Mutating a Minibinder Against a Calcium Binding Protein

The starting design is a four-helix minibinder of 78 residues, modelled with its last helix lying against a largely hydrophobic surface of its target, a calcium binding protein.

Target sequence: MASAVSSRRELEDVFRKFDTNGDGKISKSELSALISEAEIEGVMKEVDSNKDGFINFDELVEANSKNLNAASLMRNSASAVQCATLPGRLELEDVFRKFDTNGDGKISKSELSAILKCRSSEEEIDGVMKDVDSNKDGFISFDEFVAANSNGLNAARLMLGLASAN

Starting design: SSYLRKKIKYLIEFMRQLARKTKNKKARTALINLIIRARKAKTKKELDRVSDDLKKVAKKYLKDGKIMLQILMFIYYL

Predicted complex (target, then binder):
């Protein structure tokens, strides 16, 4: 019984994870961000009651109240990979240390450029320094790095998950 | 390979977080299209092209060096 009655707030959170453009409905393309192509048609068949090609919030609520497999799949997929939790300080230290190649406790513009040279331009690096190097000393301190990672993105934990794979 | 599928999954989650956070509707639409391309990628080269286009979307619509730092560092591990 408890599993058939997800709170409305939980369902609102699930809906928002799929409705990335915020228009109040979930398209098939938005489903494809978290749900495999093989499962999308089944989800639409079970949940898209009015057959308009979109899932609205009322349809998600109805599917969940009926304990349909598609509602469980959507809830599980919304929580399956690295939910939006901020990384801990130790995780940020691990990532920072990988870029502080000379170990002096700060990341110079030249260190950042050297590490990222194959995948970044000097213009991109300059833009980073402009916004991250708060005291304009040409270095990114650990505190500045932590501040840059406090914006609700969980990039550091995703990076560490990639690094620990196999 | 399993490495490629894991990289695709993690890149999609990162782009989804960006799409959820941004208030720019054009950026959000572009990010959704990148997510679709990432799911269809069958080679590392195709995935790298998606991540390169992610930088262009961020540069054009998000214009935030803190977000760019997170993108560049994430791509380093990709």
């Amino acid at each position: 019984m408890a599993s058939a009655v997800s709170s409305r707030r939980e369902l609102e959170d699930v809906f928002r994870k799929f409705d990335t453009n915020g228009d109040g409905k979930i398209s098939k393309s938005e489903l494809s961000a978290l749900i495999s192509e093989a499962e999308i048609e089944g989800v639409m068949k079970e949940v898209d009651s009015n057959k308009d090609g979109f899932i609205n919030f009322d349809e998600l609520v109805e599917a969940n109240s009926k304990n349909l497999n598609a509602a469980s799949l959507m809830r599980n997929s919304a929580s399956a990979v690295q939910c939006a939790t901020l990384p801990g300080r130790l995780e940020l230290e691990d990532v920072f240390r990988k870029f502080d190649t000379n170990g002096d406790g700060k990341i110079s513009k030249s260190e950042l450029s050297a590490i990222l040279k194959c995948r970044s331009s000097e213009e991109e690096i300059d833009g980073v320094m402009k916004d991250v190097d708060s005291n304009k000393d040409g270095f990114i301190s650990f505190d500045e790095f932590v501040a840059a990672n406090s914006n609700g993105l969980n990039a550091a934990r995703l990076m560490l998950g990639l690094a620990s794979a196999n | 390979s399993s490495y490629l599928r894991k990289k695709i999954k993690y890149l999609i989650e990162f782009m989804r977080q960006l799409a959820r956070k941004t208030k720019n509707k054009k950026a959000r639409t572009a990010l959704i299209n990148l997510i679709i391309r990432a799911r269809k990628a069958k080679t590392k080269k195709e995935l790298d092209r998606v991540s390169d286009d992610l930088k262009k979307v961020a540069k054009k619509y998000l214009k935030d060096g803190k977000i760019m730092l997170q993108i560049l560092m994430f791509i380093y591990y990709l």

Nothing here is measured in a lab: both the structures and the outcomes are computer predictions.

On binder helix 4, L69 meets target L112, V128 and V132, while M73, F74, Y76 and Y77 cover a patch that includes target F99, M159 and L162. Helix 1 runs along the target's C-terminal stretch, and helix 3 forms salt bridges to target E123 and E124. Each variant is built from and compared with the best design so far, called the parent. Mutations are always in the binder, and target residues are marked as such.

1. Q: K21 on helix 1 hydrogen-bonds to the backbone of target N151, and Y77 on helix 4 rests against target M159, L162 and A163. Would ordering K21Y+Y77F give me a better binder than I have now? A: Yes, a better binder is predicted, and it becomes the parent. Y21 gives up the hydrogen bond and only grazes target G152 and L153. F77 keeps the tyrosine's contacts and adds target K98 and F99. A ring without a hydroxyl may suit this nonpolar patch better, though neither mutation is tested alone.

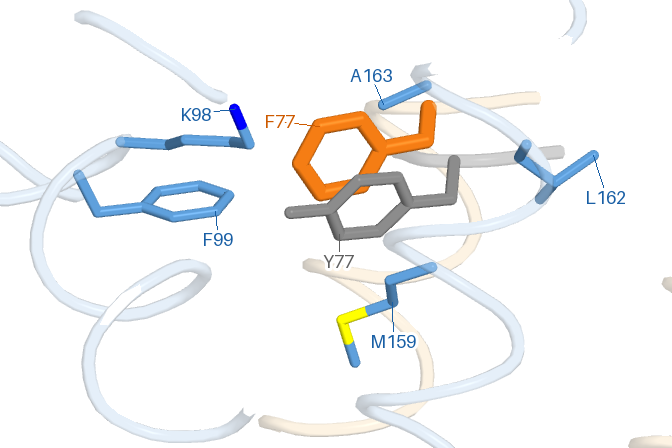
Y77F, with the old side chain in gray, the new one in orange, and target K98, F99, M159, L162 and A163 in blue. Only one of the repeated predictions is pictured each time, with dashes for its possible hydrogen bonds; the discussion ignores those that don't recur across predictions.

2. Q: I35 on helix 2 just brushes target S32. Does I35S rate as positive, negative or null for affinity? A: Null, most likely, according to the prediction, so the parent stays. The small, polar serine makes no lasting target contact, and a few contacts change elsewhere. The isoleucine probably contributes too little to be missed.

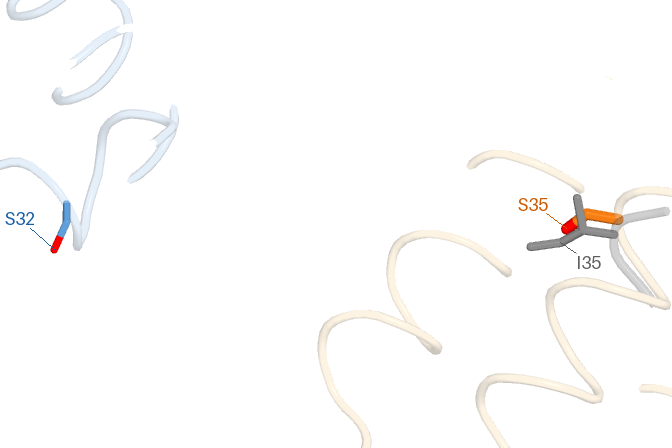
I35S beside target S32.

3. Q: Also on helix 2, T29 grazes target T20 and N21, while I32 leans on target T20, E30 and A33. Could you check whether T29N+I32A gives the target a stronger partner than the parent? A: No, an equivalent one is predicted, and the parent is kept. Neither new residue holds a steady contact with the target, which suggests that this part of helix 2 carries little of the interface.

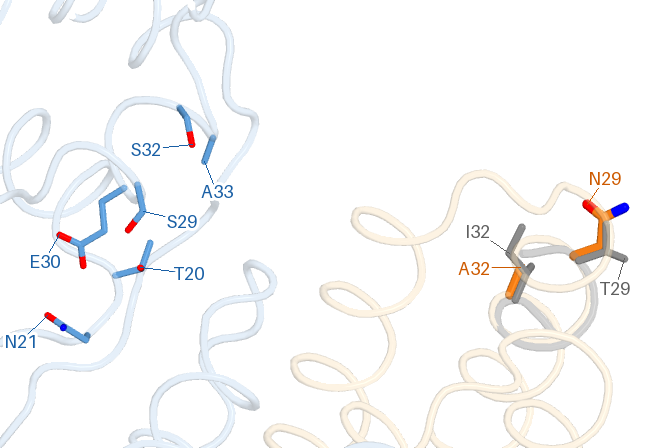
T29N and I32A with target T20, N21, S29, E30, S32 and A33.

4. Q: On helix 4, I67 lightly touches target L153, and F74 lies against target L158, M159 and L162. Would the I67V+F74L variant be preferred over the parent for engaging the target? A: No; neither is expected to bind better, and the parent stands. V67 skims target N151 and L153. L74 retains target L158 and M159 but loses L162, while other binder residues pick up contacts. Both replacements are smaller yet still hydrophobic, which may preserve enough of the packing.

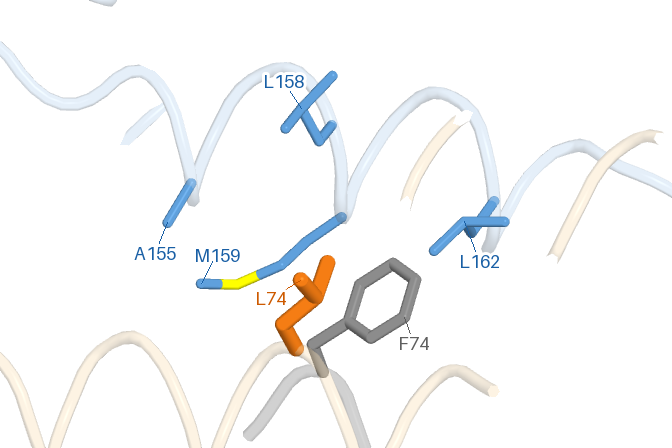
F74L with target A155, L158, M159 and L162.

5. Q: R20 on helix 1 contacts target L34. Q70 on helix 4 hydrogen-bonds to the backbone of target A148 and sits against target N149, L153 and A155. Before I put R20K+Q70F on the order sheet, does it hurt binding? A: No, it is predicted to be essentially neutral, and the parent is unchanged. K20 has no steady partner. F70 loses the hydrogen bond but reaches target L92, F145 and M159 as well as A148, N149 and A155. Added hydrophobic packing may make up for the lost polar interaction.

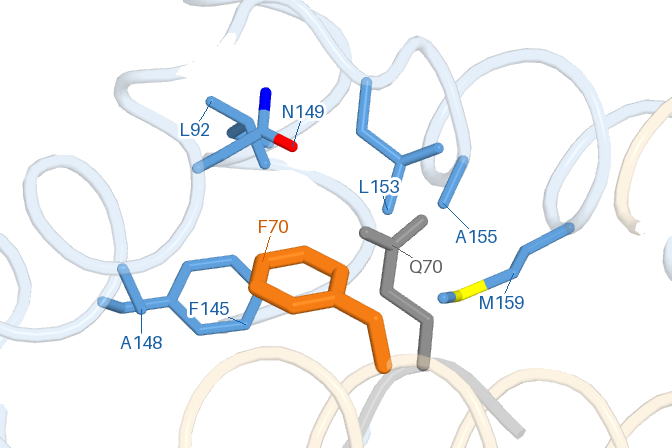
Q70F among target L92, F145, A148, N149, L153, A155 and M159.

6. Q: F14 on helix 1 presses against target A155 and L158. Would ordering F14L give me a better binder? A: Yes, the prediction is a better binder, and F14L joins K21Y+Y77F in the parent. L14 touches only target L158, so the contacts alone do not explain the gain. Perhaps leucine fits more easily than a rigid ring between helix 1 and the target.

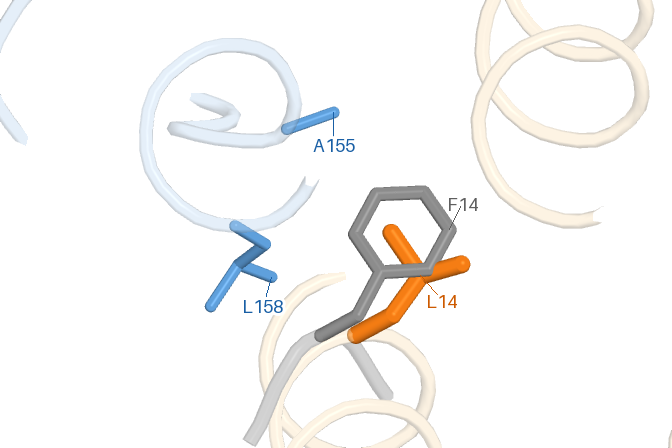
F14L next to target A155 and L158.

7. Q: L69 on helix 4 nestles among target L112, V128 and V132. Is L69F positive, negative or null for affinity? A: Negative, most likely: predicted binding is worse, and the parent keeps L69. F69 holds the same partners and extends to target I140 and F145. However, K66 loses target V132, and Q70 loses its hydrogen bond to target A148. The ring may be too bulky to fit without displacing its neighbours, so touching more residues need not help.

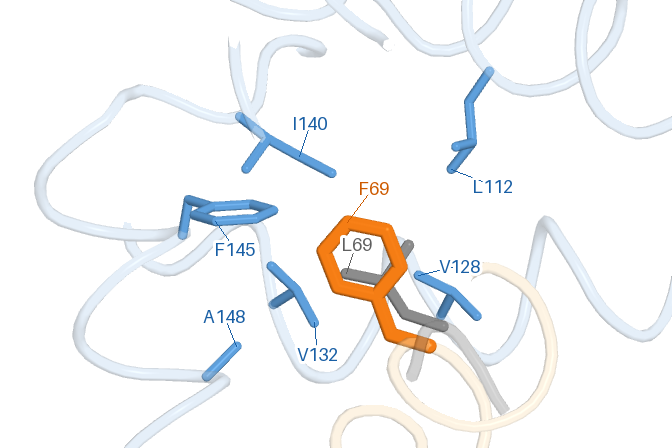
L69F with target L112, V128, V132, I140, F145 and A148.

8. Q: D52 on helix 3 has no steady target contact, and L69 sits among target L112, V128 and V132. Could you check whether D52R+L69V gives the target a stronger partner? A: No, a far weaker one is predicted, and it is set aside. R52 finds no partner, and V69 no longer reaches target L112. The binder shifts, and the salt bridge from K59 to target E123 is lost. Valine may underfill a pocket that phenylalanine crowds, although the charge reversal at position 52 could share the blame.

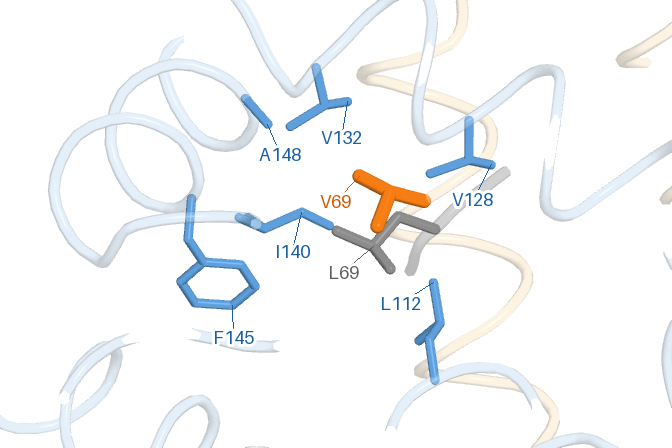
L69V with target L112, V128, V132, I140, F145 and A148.

9. Q: Y3, near the start of helix 1, rests on the target's last residue, N166. Would the Y3L variant be preferred over the parent? A: No; neither is predicted to bind better, so Y3 stays. L3 touches target A165 instead, and F77 gains a backbone hydrogen bond to target N166. This edge of the interface seems to accept either side chain.

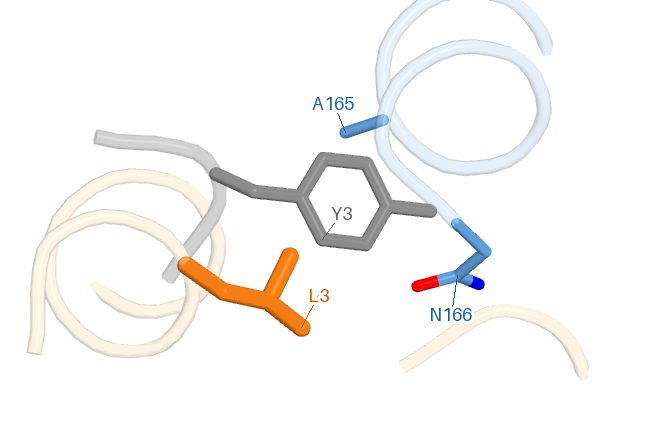
Y3L beside target A165 and N166.

10. Q: Neither K9 on helix 1 nor A41 in a loop makes a lasting target contact. Before I order K9P+A41V, does it hurt binding? A: Yes, predicted binding suffers badly, and the parent is retained. P9 only brushes target A84, and V41 has no steady partner, so the contacts offer little explanation. Proline lacks the backbone hydrogen that a helix needs and may distort helix 1, though an effect of valine on the loop cannot be excluded.

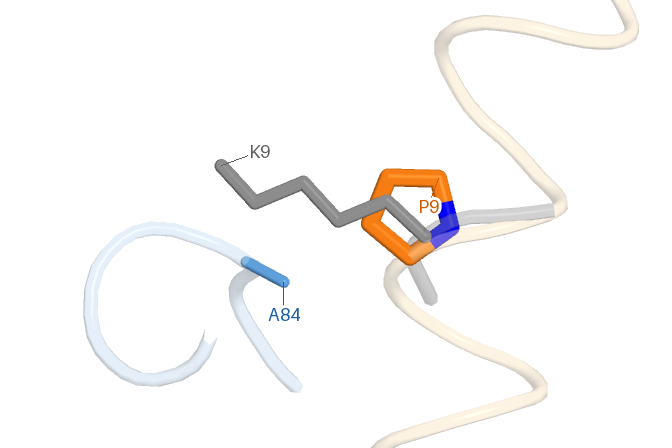
K9P near target A84, with the old binder laid onto the new pose.

11. Q: L31 on helix 2 has no steady contact with the target. Would ordering L31F give me a better binder? A: No, an equivalent binder is expected, and the parent stays. F31 has no target partner either. Helix 1 gains contacts, including a salt bridge from E13 to target K17, but these bring no evident benefit. The binder apparently has room for the larger ring.

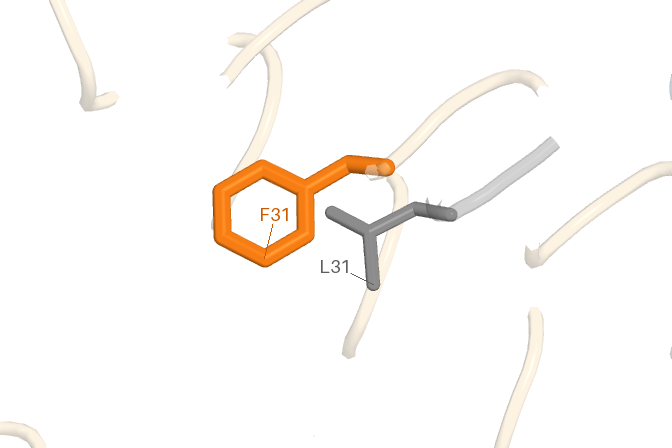
L31F, with no target residue close enough to be drawn.

12. Q: In the current parent, R20 lies against target K17 and V81, while D64, in the loop before helix 4, sits near the like-charged target D131. How does R20W+D64K rate for affinity: positive, negative or null? A: Strongly negative, most likely, as computed, so it is dropped. The binder can no longer be placed reliably, leaving its new contacts unknown. Lysine might seem a natural partner for target D131, but any benefit cannot be separated from the bulky tryptophan's effect. It is also possible that D64 stabilizes the start of helix 4, as aspartates often do.

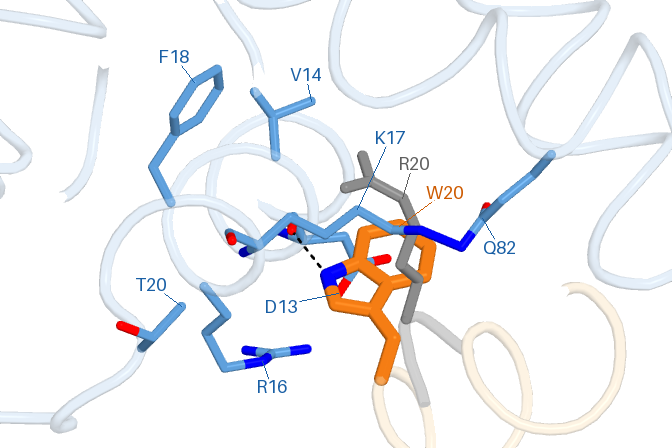
R20W with target D13, V14, R16, K17, F18, T20 and Q82.

13. Q: Q17 on helix 1 hydrogen-bonds to the backbone of target N154. Q70 does the same with target A148 and also touches target N149, L153 and A155. Could you check whether Q17M+Q70M makes a stronger partner? A: No, the prediction is a far weaker one, and the parent stands. The modelled placement is too uncertain to read contacts from. Methionine is similar in size to glutamine but cannot donate those hydrogen bonds. Since R20K+Q70F tolerates losing the bond at position 70, suspicion falls on Q17M or on losing both together.

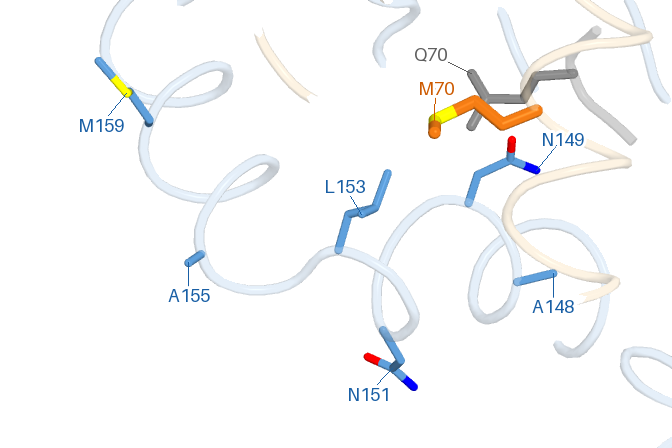
Q70M with target A148, N149, N151, L153, A155 and M159.

14. Q: Y21 now rests on target N151, and F77 contacts target K98, F99, M159, L162 and A163. Would Y21K+F77Y, which restores both starting residues, be preferred over the parent? A: No, the parent is predicted to bind far better and is kept. K21 regains its hydrogen bond to the backbone of target N151, while Y77 loses target K98 but keeps the other partners. This agrees with variant 1, now with L14 present. Burying a hydroxyl at position 77 may be costly, but again the two positions change together.

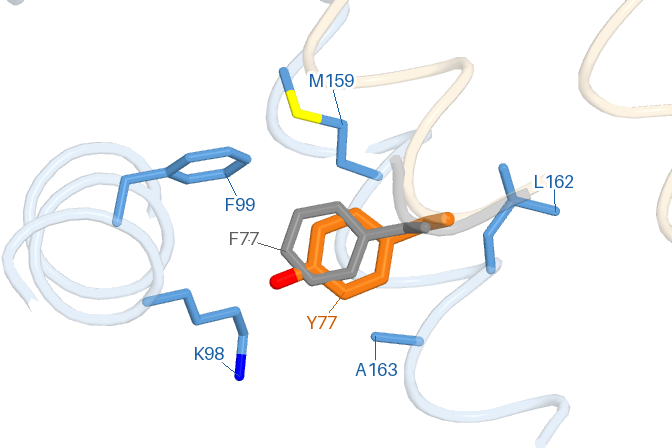
F77Y with target K98, F99, M159, L162 and A163.

15. Q: Q17 hydrogen-bonds to the backbone of target N154, and Y76 on helix 4 covers target F99, I115 and L116. Before Q17M+Y76L goes on the order sheet, does it hurt binding? A: Yes, modelled binding suffers greatly, and neither mutation is kept. M17 touches target L153, N154 and L158 without the hydrogen bond. L76 keeps the tyrosine's partners, but L69 loses target L112. Both variants containing Q17M fare badly, which points to the glutamine's hydrogen bond, although the smaller side chain at position 76 may also matter.

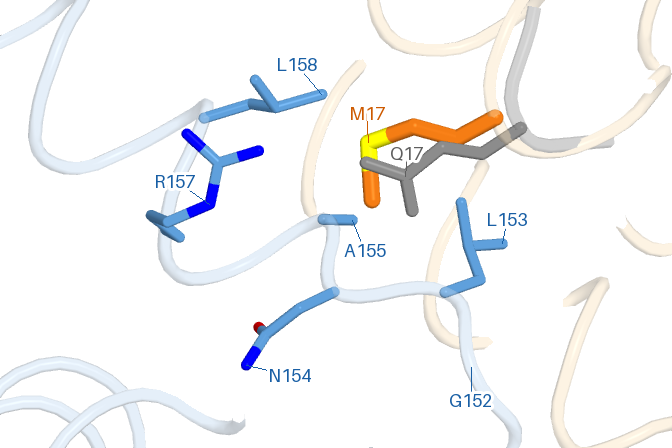
Q17M with target G152, L153, N154, A155, R157 and L158.

16. Q: L54 on helix 3 has no lasting target contact, and I75 on helix 4 leans on target R119. Would ordering L54M+I75M give me a better binder than I have now? A: Yes, a better binder is predicted, and it becomes the parent. M54 still has no target partner, and M75 still meets target R119. Elsewhere K59 gains contact with target E124, and Y21 loses target N151. These small changes do not clearly explain the gain. Flexible methionines may let helices 3 and 4 settle more comfortably, but neither can be credited alone.

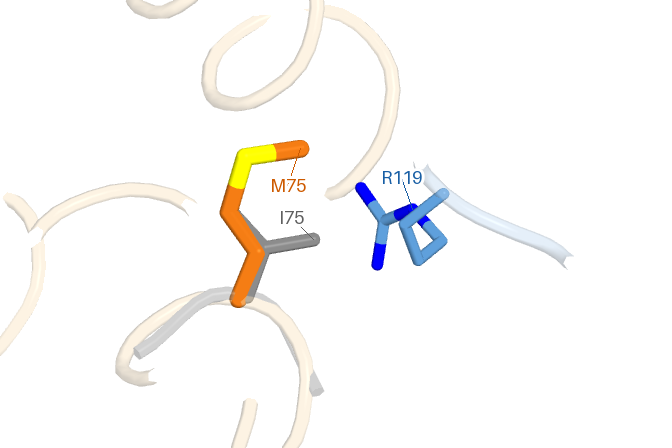
I75M beside target R119.

The best design overall is variant 16, which carries F14L+K21Y+L54M+I75M+Y77F. It is predicted to bind far better than the starting design, and its interface is modelled with confidence.

Final design: SSYLRKKIKYLIELMRQLARYTKNKKARTALINLIIRARKAKTKKELDRVSDDMKKVAKKYLKDGKIMLQILMFMYFL

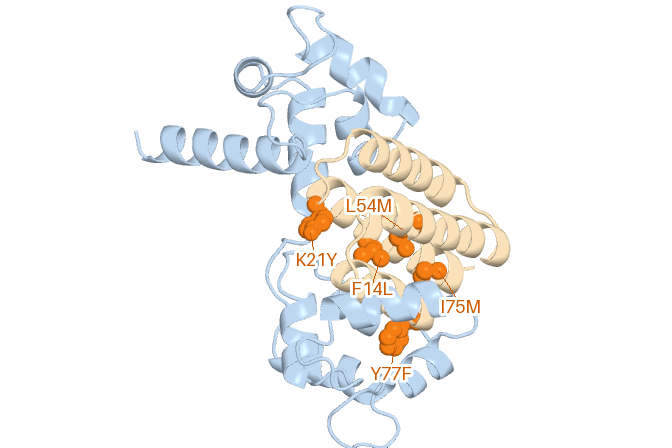
The whole final complex, with the target in pale blue, the binder in pale orange, and side chains that differ from the start as orange spheres.

For this target, the predictions favor a hydrophobic face on binder helix 4, with side chains sized to fit. Leucine is favored at position 69, against target L112, V128 and V132. M73, F74, Y76 and F77 cover the patch around target F99, L116, M159 and L162. On helix 1, leucine is favored over phenylalanine at position 14, and Q17 appears worth keeping for its hydrogen bond to target N154. Y21 with F77, and M54 with M75, are supported only as pairs. The final model also matches K55 and K59 with the acidic patch at target E123 and E124, though neither lysine is tested.

The predictions tolerate the changes tried at binder positions 3, 29, 31, 32, 35, 67 and 74, as well as R20K+Q70F. They disfavor phenylalanine at position 69 and, on the evidence of paired mutations, caution against valine there, proline within helix 1, methionine at position 17, and R20W combined with D64K.